# Notebook: antibody Fv substitutions against a cobaltochelatase subunit

The target was a cobaltochelatase subunit from unclassified Candidatus Accumulibacter.

Target sequence: MQPATVVGLQQWAAHVTLDERVLAYAVAIVRASRDTPGLASGAGPRGPIALVRAARARALIGGRGFATPDDVKAVALPALRHRVTPTAEAEIEGLTADELLHSLLERVPAPRL

Starting design, an Fv with VH and VL each numbered sequentially: VH: QVQLTESGPGLVAPSQSLSITCTVSGFSLTSYSVHWVRQPPGKGLEWLVVIWSDGTTNYNSALKSRLSISKDNSKSQVFLKMNSLQTDDTAMYYCARQSPFEYWGQGTTLTVSS VL: DIELTQSPATLSVTPGDSVSLSCRASQSVYDNLHWYQQKSHESPRLLIKYADELESGIPSRFSGSGSGTDFTLSINSVETEDFGMYFCQQSIRRPQTFGGGTKLEIK

Predicted structure:
């Protein structure tokens, strides 16, 4: 894929429709990351923005003009794994950010559209 | 309504391979993880593997060298393969949706015997 | 792997008794501890999720408590349909693990 083609896709992704409930789901995931036992710090205010941006890009690559809760869930680990920090206790026990995020994602209900 | 149904061979000889299919309905495999859990006769439950909604996987490390999981989202099917079967692999095999497991299949029995 | 130790192995009670079942984790699972009931020849049935959240459709005589490493499932006034096996399960760390079970049987 050429660099100009990549820039074009990023610009088109910004126009992918995001239902209010899908946005609320992205916010709920990030909020949960700040309240999850085992995480010393969760994702910050840029977390929902990163999730939404990645979900729209996934929808566009999939040939859709709208993002779904599945798009958000699919990008959640890669979008958030570097935005959260396990506690020292969790790290000593060998508990990883990915394990904590998987548990968190199974706990936060996805909206039905 | 949410349903999971396992289908498999029933009886298999030692050293052969197991192939079990979990067919799901009432939900999308792109929205929920599916796990495999087994239970030897009269014994407890052993978690085997998960396939996440995005297709990534996590295996029970004790069995990882022998296990393989995949899915076909469009057919609503999850596939479990286990190689090099031994008699102590005899168990009921369940698929279940998203931990904690609210929805389980009915299970399919695998007997590994000569 | 996180080991879950359930005690007692067997509880013999009369219907109407109240009982408590214990599950102890070898390391903290925070609140990621769930309880299942299993009757003969059936799939497990989720009773309690996340230590203390009663699953929809489960009678209110069931309750859960605990956090970290020590967890309790309580049954207030056992009914005849409650006899069977009870398992705890942790979901925070791979491999996910189950306890060895407690058999609840009629005295």

Every structure and every binding outcome below was computed from predicted models; nothing was measured.

## VL D31S

On the matter of D31S in VL, binding was predicted to suffer badly. In the baseline, VL Asp31 in CDR-L1 formed a salt bridge with target Arg107. Serine is polar but uncharged, so it could not replace that ion pair, and the model found no settled placement for the mutant. I infer that the arginine needed a negative partner here. The baseline kept Asp31.

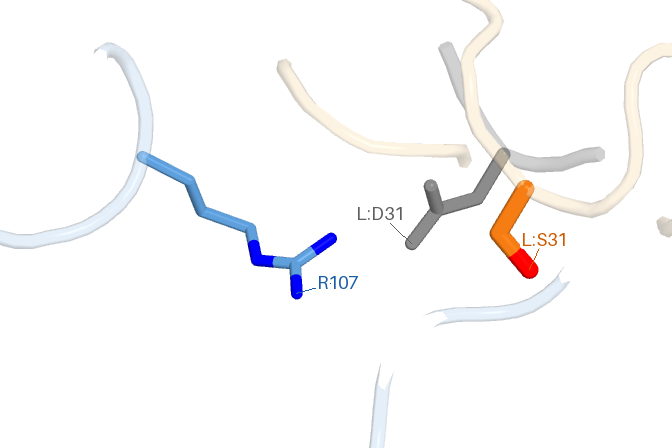
Close-up of VL D31S with target Arg107; the old side chain is gray, the new one orange and the target blue. Throughout, dashed lines are the polar contacts of just the one model drawn; the text counts only contacts that most of the models share.

## VL Y50L + S91P

The way I see it, Y50L + S91P in VL was a heavy predicted loss for binding. VL Tyr50 in CDR-L2 had lain against target Arg107, while VL Ser91 in CDR-L3 made only slight contact with target Ser103. No reliable pose emerged for either new side chain. Leucine lacks the aromatic ring that can sit well against an arginine, which may have contributed, but the pair did not show which substitution did the harm. Both were dropped.

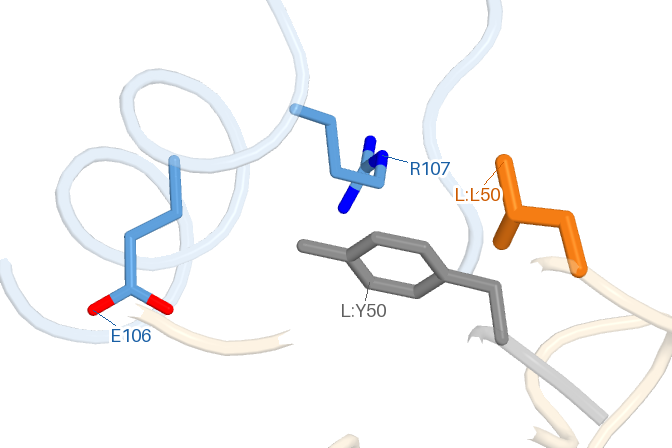
Close-up of VL Y50L with target Glu106 and Arg107.

## VH S99D

My guess is that S99D in VH weakened binding, by a plain margin in the predictions. VH Ser99 in CDR-H3 had used its backbone to hydrogen-bond target Glu106. The mutant's contacts could not be read with confidence. Aspartate brought a negative charge towards a glutamate, so repulsion is a reasonable inference. The baseline kept Ser99.

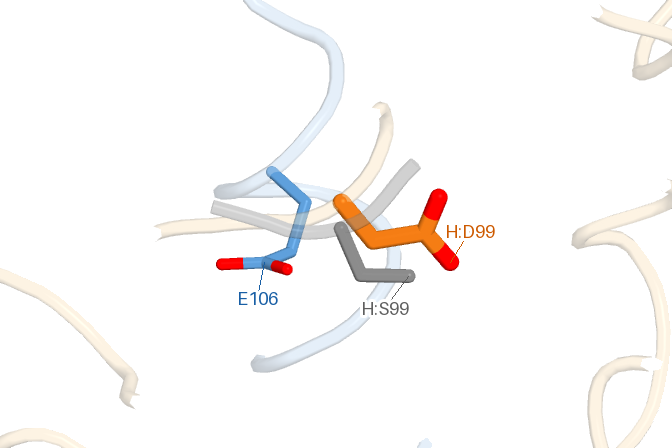
Close-up of VH S99D with target Glu106.

## VH S28G + VL I92E

Following S28G in VH and I92E in VL, the complex with the target was predicted to be much less stable. VH Ser28 in CDR-H1 had only grazed target Asp70, but VL Ile92 in CDR-L3 had rested against target Leu95, one nonpolar side chain on another. Glutamate would put a charge against that leucine, a likely mismatch. The mutant had no dependable pose, and the two effects were not separated. The baseline stayed as it was.

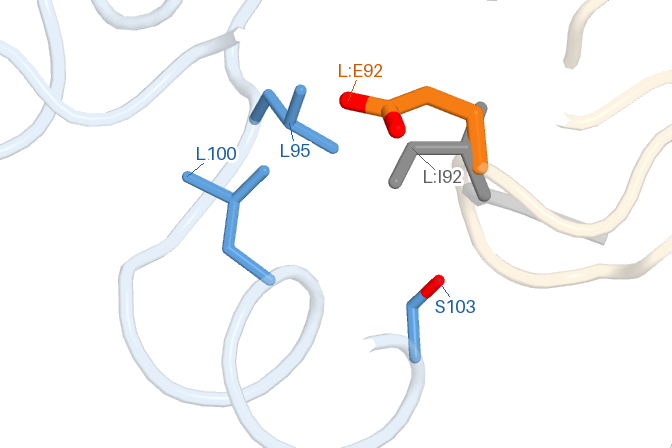
Close-up of VL I92E, laid onto the earlier design's pose, with target Leu95, Leu100 and Ser103.

## VL N32D

On the matter of N32D in VL, binding was again predicted to suffer badly. VL Asn32 in CDR-L1 had hydrogen-bonded target Ser103. Aspartate is close to asparagine in size but carries a negative charge, and the model could not place it convincingly. My inference is that a neutral polar side chain suited the neutral serine better than a charged one. Asn32 was retained.

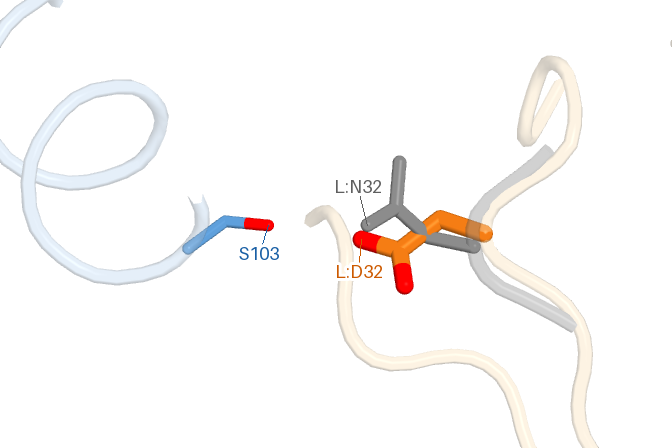
Close-up of VL N32D, laid onto the earlier design's pose, with target Ser103.

## VH T30N + S99D

The way I see it, T30N + S99D in VH was a non-event for predicted binding. VH Thr30 in CDR-H1 had hydrogen-bonded target Asp70; Asn30 held no lasting contact. Asp99 kept the backbone hydrogen bond to target Glu106, although its negative charge sat close to that glutamate's. Elsewhere, VL Arg94 gained a salt bridge with target Glu99 and packed against it, and VL Arg93 packed against target Glu93. These opposite-charge contacts may have offset the losses. T30N was not tested alone, so its share is unknown. With no gain to carry forward, the baseline kept Thr30 and Ser99.

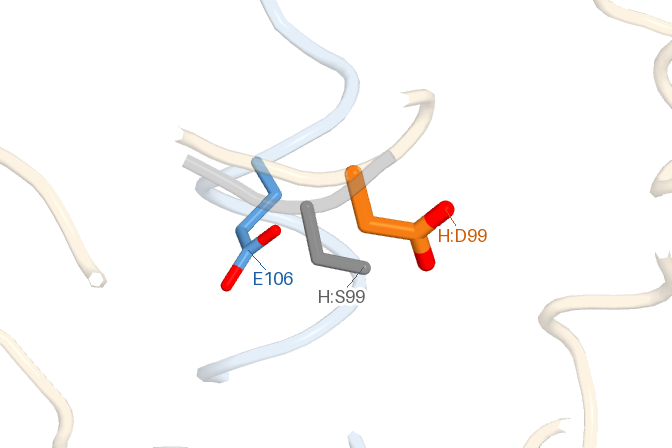
Close-up of VH S99D, from the mutant that also carried T30N, with target Glu106.

## VL S28F + Y30R

My guess is that S28F + Y30R in VL weakened binding severely, as the predictions had it. VL Tyr30 in CDR-L1 had packed against target Pro37 and Gly38, and VL Ser28 had lightly touched target Glu93. The mutant's own contacts remained unresolved. Arginine gave up an aromatic ring beside a proline, a plausible cost, though phenylalanine at 28 may have shared the blame. Neither substitution was carried forward.

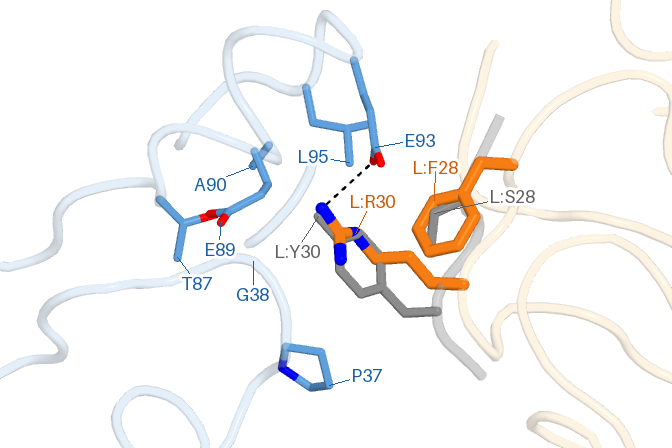
Close-up of VL S28F and Y30R with target Pro37, Gly38, Thr87, Glu89, Ala90, Glu93 and Leu95.

## VH S99A + VL I92G

Following S99A in VH and I92G in VL, the complex with the target was predicted to be far less stable. VH Ser99 had made its backbone hydrogen bond to target Glu106, and VL Ile92 had covered target Leu95. Glycine has no side chain to offer that leucine, so lost nonpolar contact is a fair inference. The pose was too uncertain to confirm it, and alanine's part could not be separated. The baseline was unchanged.

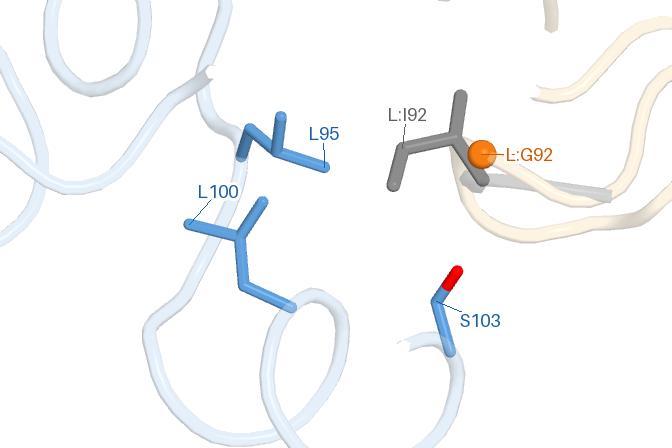
Close-up of VL I92G, laid onto the earlier design's pose, with target Leu95, Leu100 and Ser103.

## VH F101M

On the matter of F101M in VH, binding was predicted to improve. Residue 101 lies in CDR-H3, yet neither the phenylalanine nor the methionine made a lasting contact with the target. The contacts therefore did not explain the gain. An indirect effect on the loop is possible, but nothing here demonstrated one. Met101 entered the baseline.

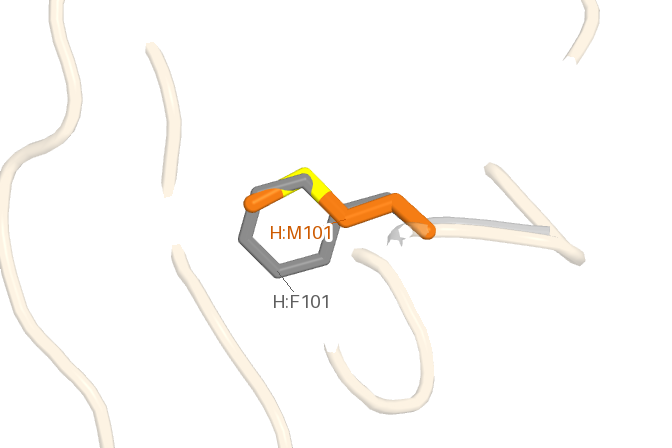
Close-up of VH F101M, with no target residue close enough to be drawn.

## VL R93M + R94N

The way I see it, R93M + R94N in VL was a severe predicted loss for binding. In CDR-L3, the side chain of VL Arg93 had hydrogen-bonded the backbone of target Glu93 and packed against Glu93 and Leu95; VL Arg94 had come only lightly against target Glu99. The pair removed two positive charges facing an acidic patch, which probably hurt, though the mutant had no trustworthy pose. Which arginine mattered more was left open. Both stayed in the baseline.

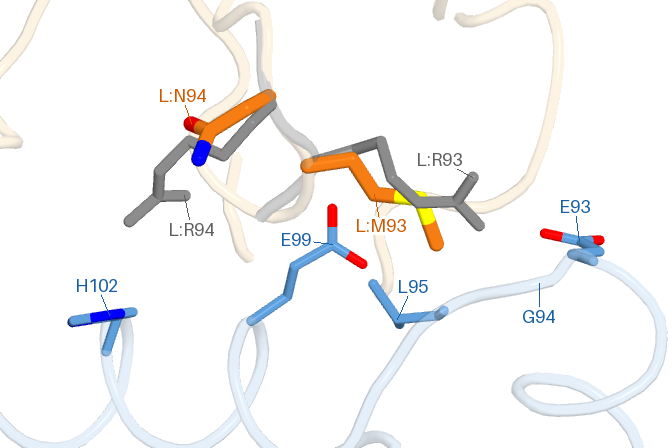
Close-up of VL R93M and R94N, laid onto the earlier design's pose, with target Glu93, Gly94, Leu95, Glu99 and His102.

## VH D54S

My guess is that D54S in VH weakened binding, a plain loss in the predictions. VH Asp54 in CDR-H2 had no lasting target contact in the baseline, while Ser54 brushed target His102. A slight new touch did not account for a worse result, so the cause stayed unclear. The baseline kept Asp54.

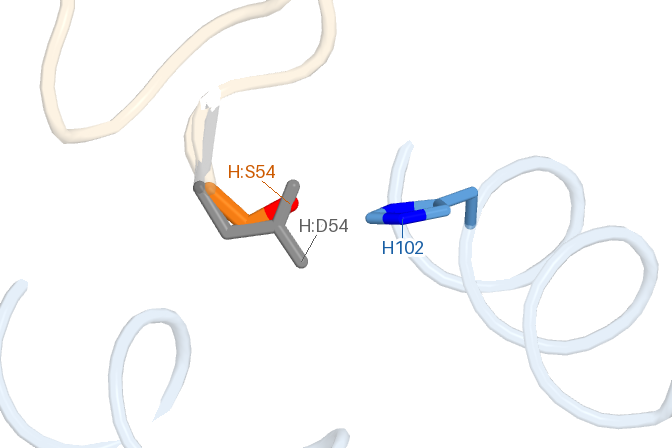
Close-up of VH D54S, with the old binder laid onto the new pose, and target His102.

## VL N32K + R94L

Following N32K + R94L in VL, the complex with the target was predicted to be much less stable. VL Asn32 had hydrogen-bonded target Ser103, and VL Arg94 had lightly met target Glu99. Lysine put a charge where a neutral polar group had worked, and leucine removed a positive charge near a glutamate. Either could have hurt; the model settled on no clear pose, and the pair did not divide the blame. Asn32 and Arg94 remained.

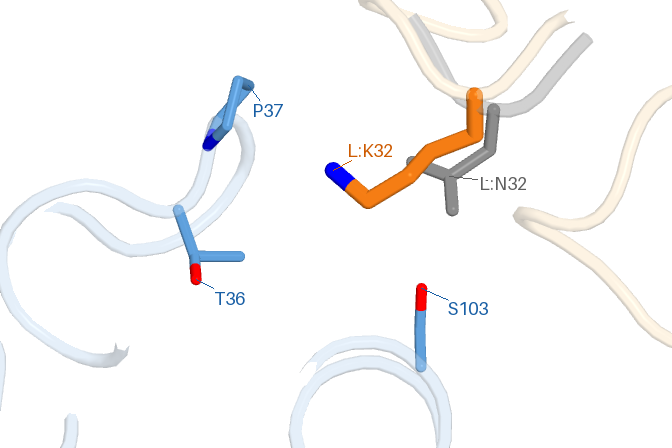
Close-up of VL N32K with target Thr36, Pro37 and Ser103.

## VL Y30L

On the matter of Y30L in VL, binding was predicted to suffer, by a plain margin. VL Tyr30 had packed against target Pro37 and Gly38; Leu30 still reached Pro37 but not Gly38. Hydrogen bonds also vanished elsewhere: VH Gln98 to the backbone of target Glu106, VL Asn32 to Ser103, and VL Arg93 to the backbone of Glu93. VH Thr56 gained one to His102. I infer that leucine's nonpolar character was not enough to replace the larger aromatic side chain. Tyr30 stayed.

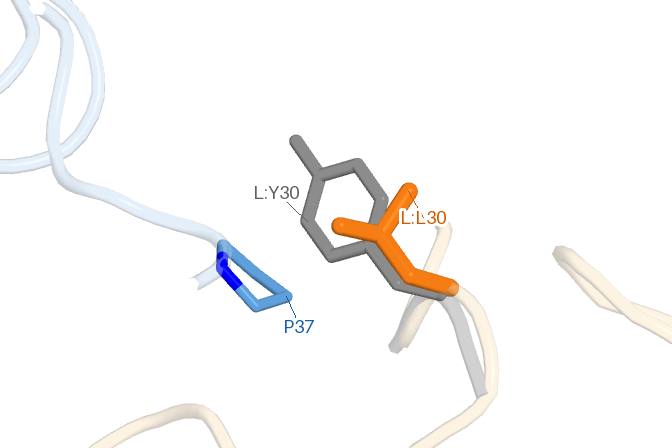
Close-up of VL Y30L, with the old binder laid onto the new pose, and target Pro37.

## VH T56S + VL Q96F

The way I see it, T56S in VH with Q96F in VL was a predicted gain for binding. VH Thr56 in CDR-H2 had no lasting target contact, and Ser56 only skimmed target His102. At VL position 96 in CDR-L3, neither glutamine nor phenylalanine held the target. Such a small change in contacts barely explained the improvement, and the two substitutions were not separated. Both joined Met101 in the baseline.

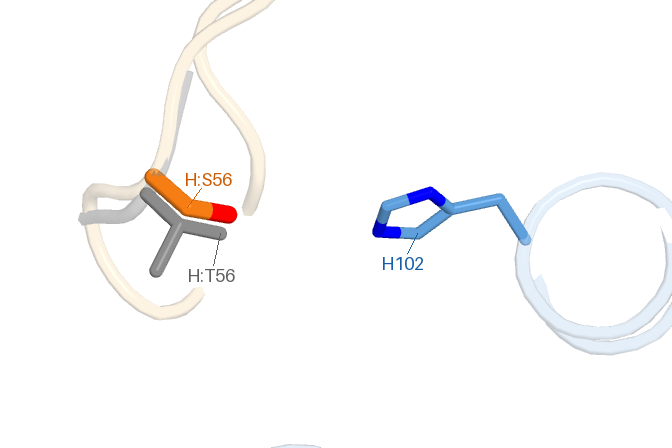
Close-up of VH T56S with target His102.

## VL Y50S

My guess is that Y50S in VL weakened binding greatly, going by the predictions. VL Tyr50 had packed against target Arg107, whereas Ser50 hardly reached it. VL Glu53 also lost its salt bridge with Arg107, and VL Gln27 lost its packing on target Glu93. Serine is small and has no ring, so it probably left the arginine poorly covered. Tyr50 was kept.

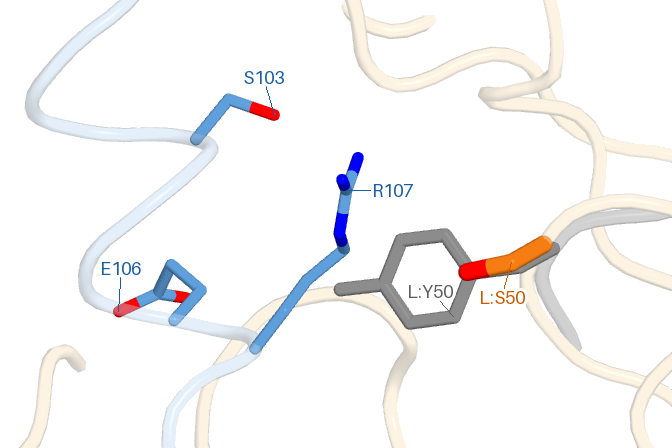
Close-up of VL Y50S with target Ser103, Glu106 and Arg107.

## VH P100D + E102D

Following P100D + E102D in VH, the complex with the target was predicted to be more stable. Both positions lie in CDR-H3, and none of the old or new side chains made a lasting target contact. Nearby, VH Ser99 added a hydrogen bond to target Glu106, while VH Gln98 lost its own to that residue's backbone. VL Arg94 gained a backbone hydrogen bond to target Glu99. An indirect effect through the loop is possible, but the contacts did not prove it or separate the two substitutions. Both entered the baseline.

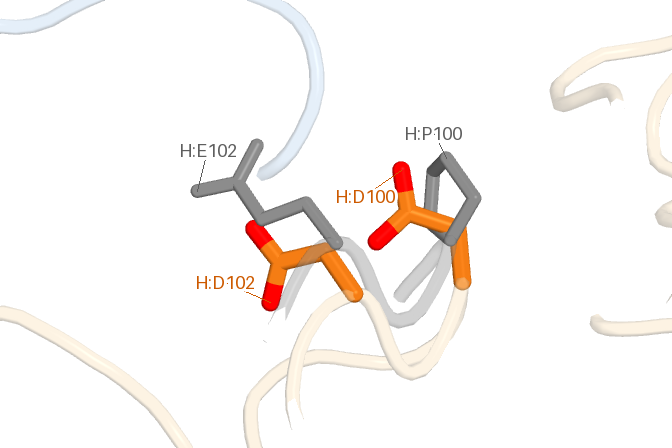
Close-up of VH P100D and E102D, with no target residue close enough to be drawn.

## The final design

This last mutant was the best overall, predicted to bind far better than the starting design. It carried T56S, P100D, F101M and E102D in VH and Q96F in VL.

Final design, VH and VL: VH: QVQLTESGPGLVAPSQSLSITCTVSGFSLTSYSVHWVRQPPGKGLEWLVVIWSDGSTNYNSALKSRLSISKDNSKSQVFLKMNSLQTDDTAMYYCARQSDMDYWGQGTTLTVSS VL: DIELTQSPATLSVTPGDSVSLSCRASQSVYDNLHWYQQKSHESPRLLIKYADELESGIPSRFSGSGSGTDFTLSINSVETEDFGMYFCQQSIRRPFTFGGGTKLEIK

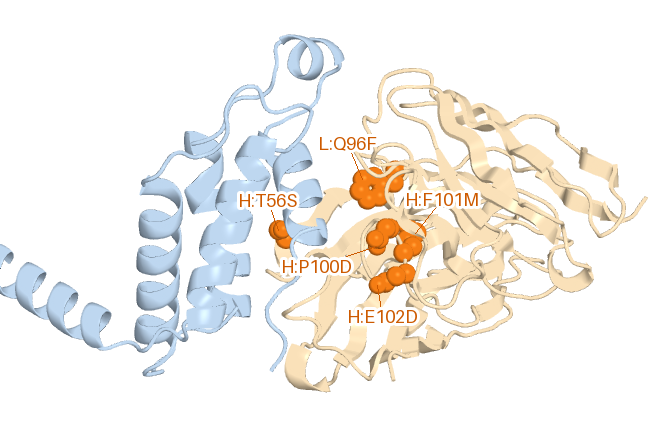
The whole final complex, with the target pale blue, the binder pale orange and the side chains that differ from the start shown as orange spheres.

## What this target wants from a binder

The clearest predicted demand came from target Arg107. It favored a negative side chain at VL 31 and an aromatic one at VL 50: D31S and Y50S were each costly alone. VL Glu53 added a second salt bridge but was never substituted.

Around it, VL 32 favored neutral, polar asparagine for target Ser103. Aspartate failed alone; lysine failed in a pair. VL 30 favored tyrosine over target Pro37 and Gly38, since leucine was worse alone and arginine fared badly in company. VL 92 appeared to need a nonpolar side chain against target Leu95, though glutamate and glycine were each tested only in pairs.

The predictions also favored keeping arginines at VL 93 and 94, near target Glu93 and Glu99. Their individual worth remained unproven.

On VH, Ser99 met target Glu106, and aspartate there was best avoided: it was worse alone and brought no gain beside T30N. Thr30, Ser31 and Ser33 bonded target Asp70, Lys73 and Glu106 in the final model, but Ser31 and Ser33 were untested and T30N was never isolated. Asp54 was worth keeping, even though its contacts did not explain why.

Finally, predicted gains came from positions with little or no direct contact. F101M helped alone; T56S with Q96F, and P100D with E102D, helped as pairs. The predictions therefore favored holding the contact residues steady and exploring their quieter neighbors.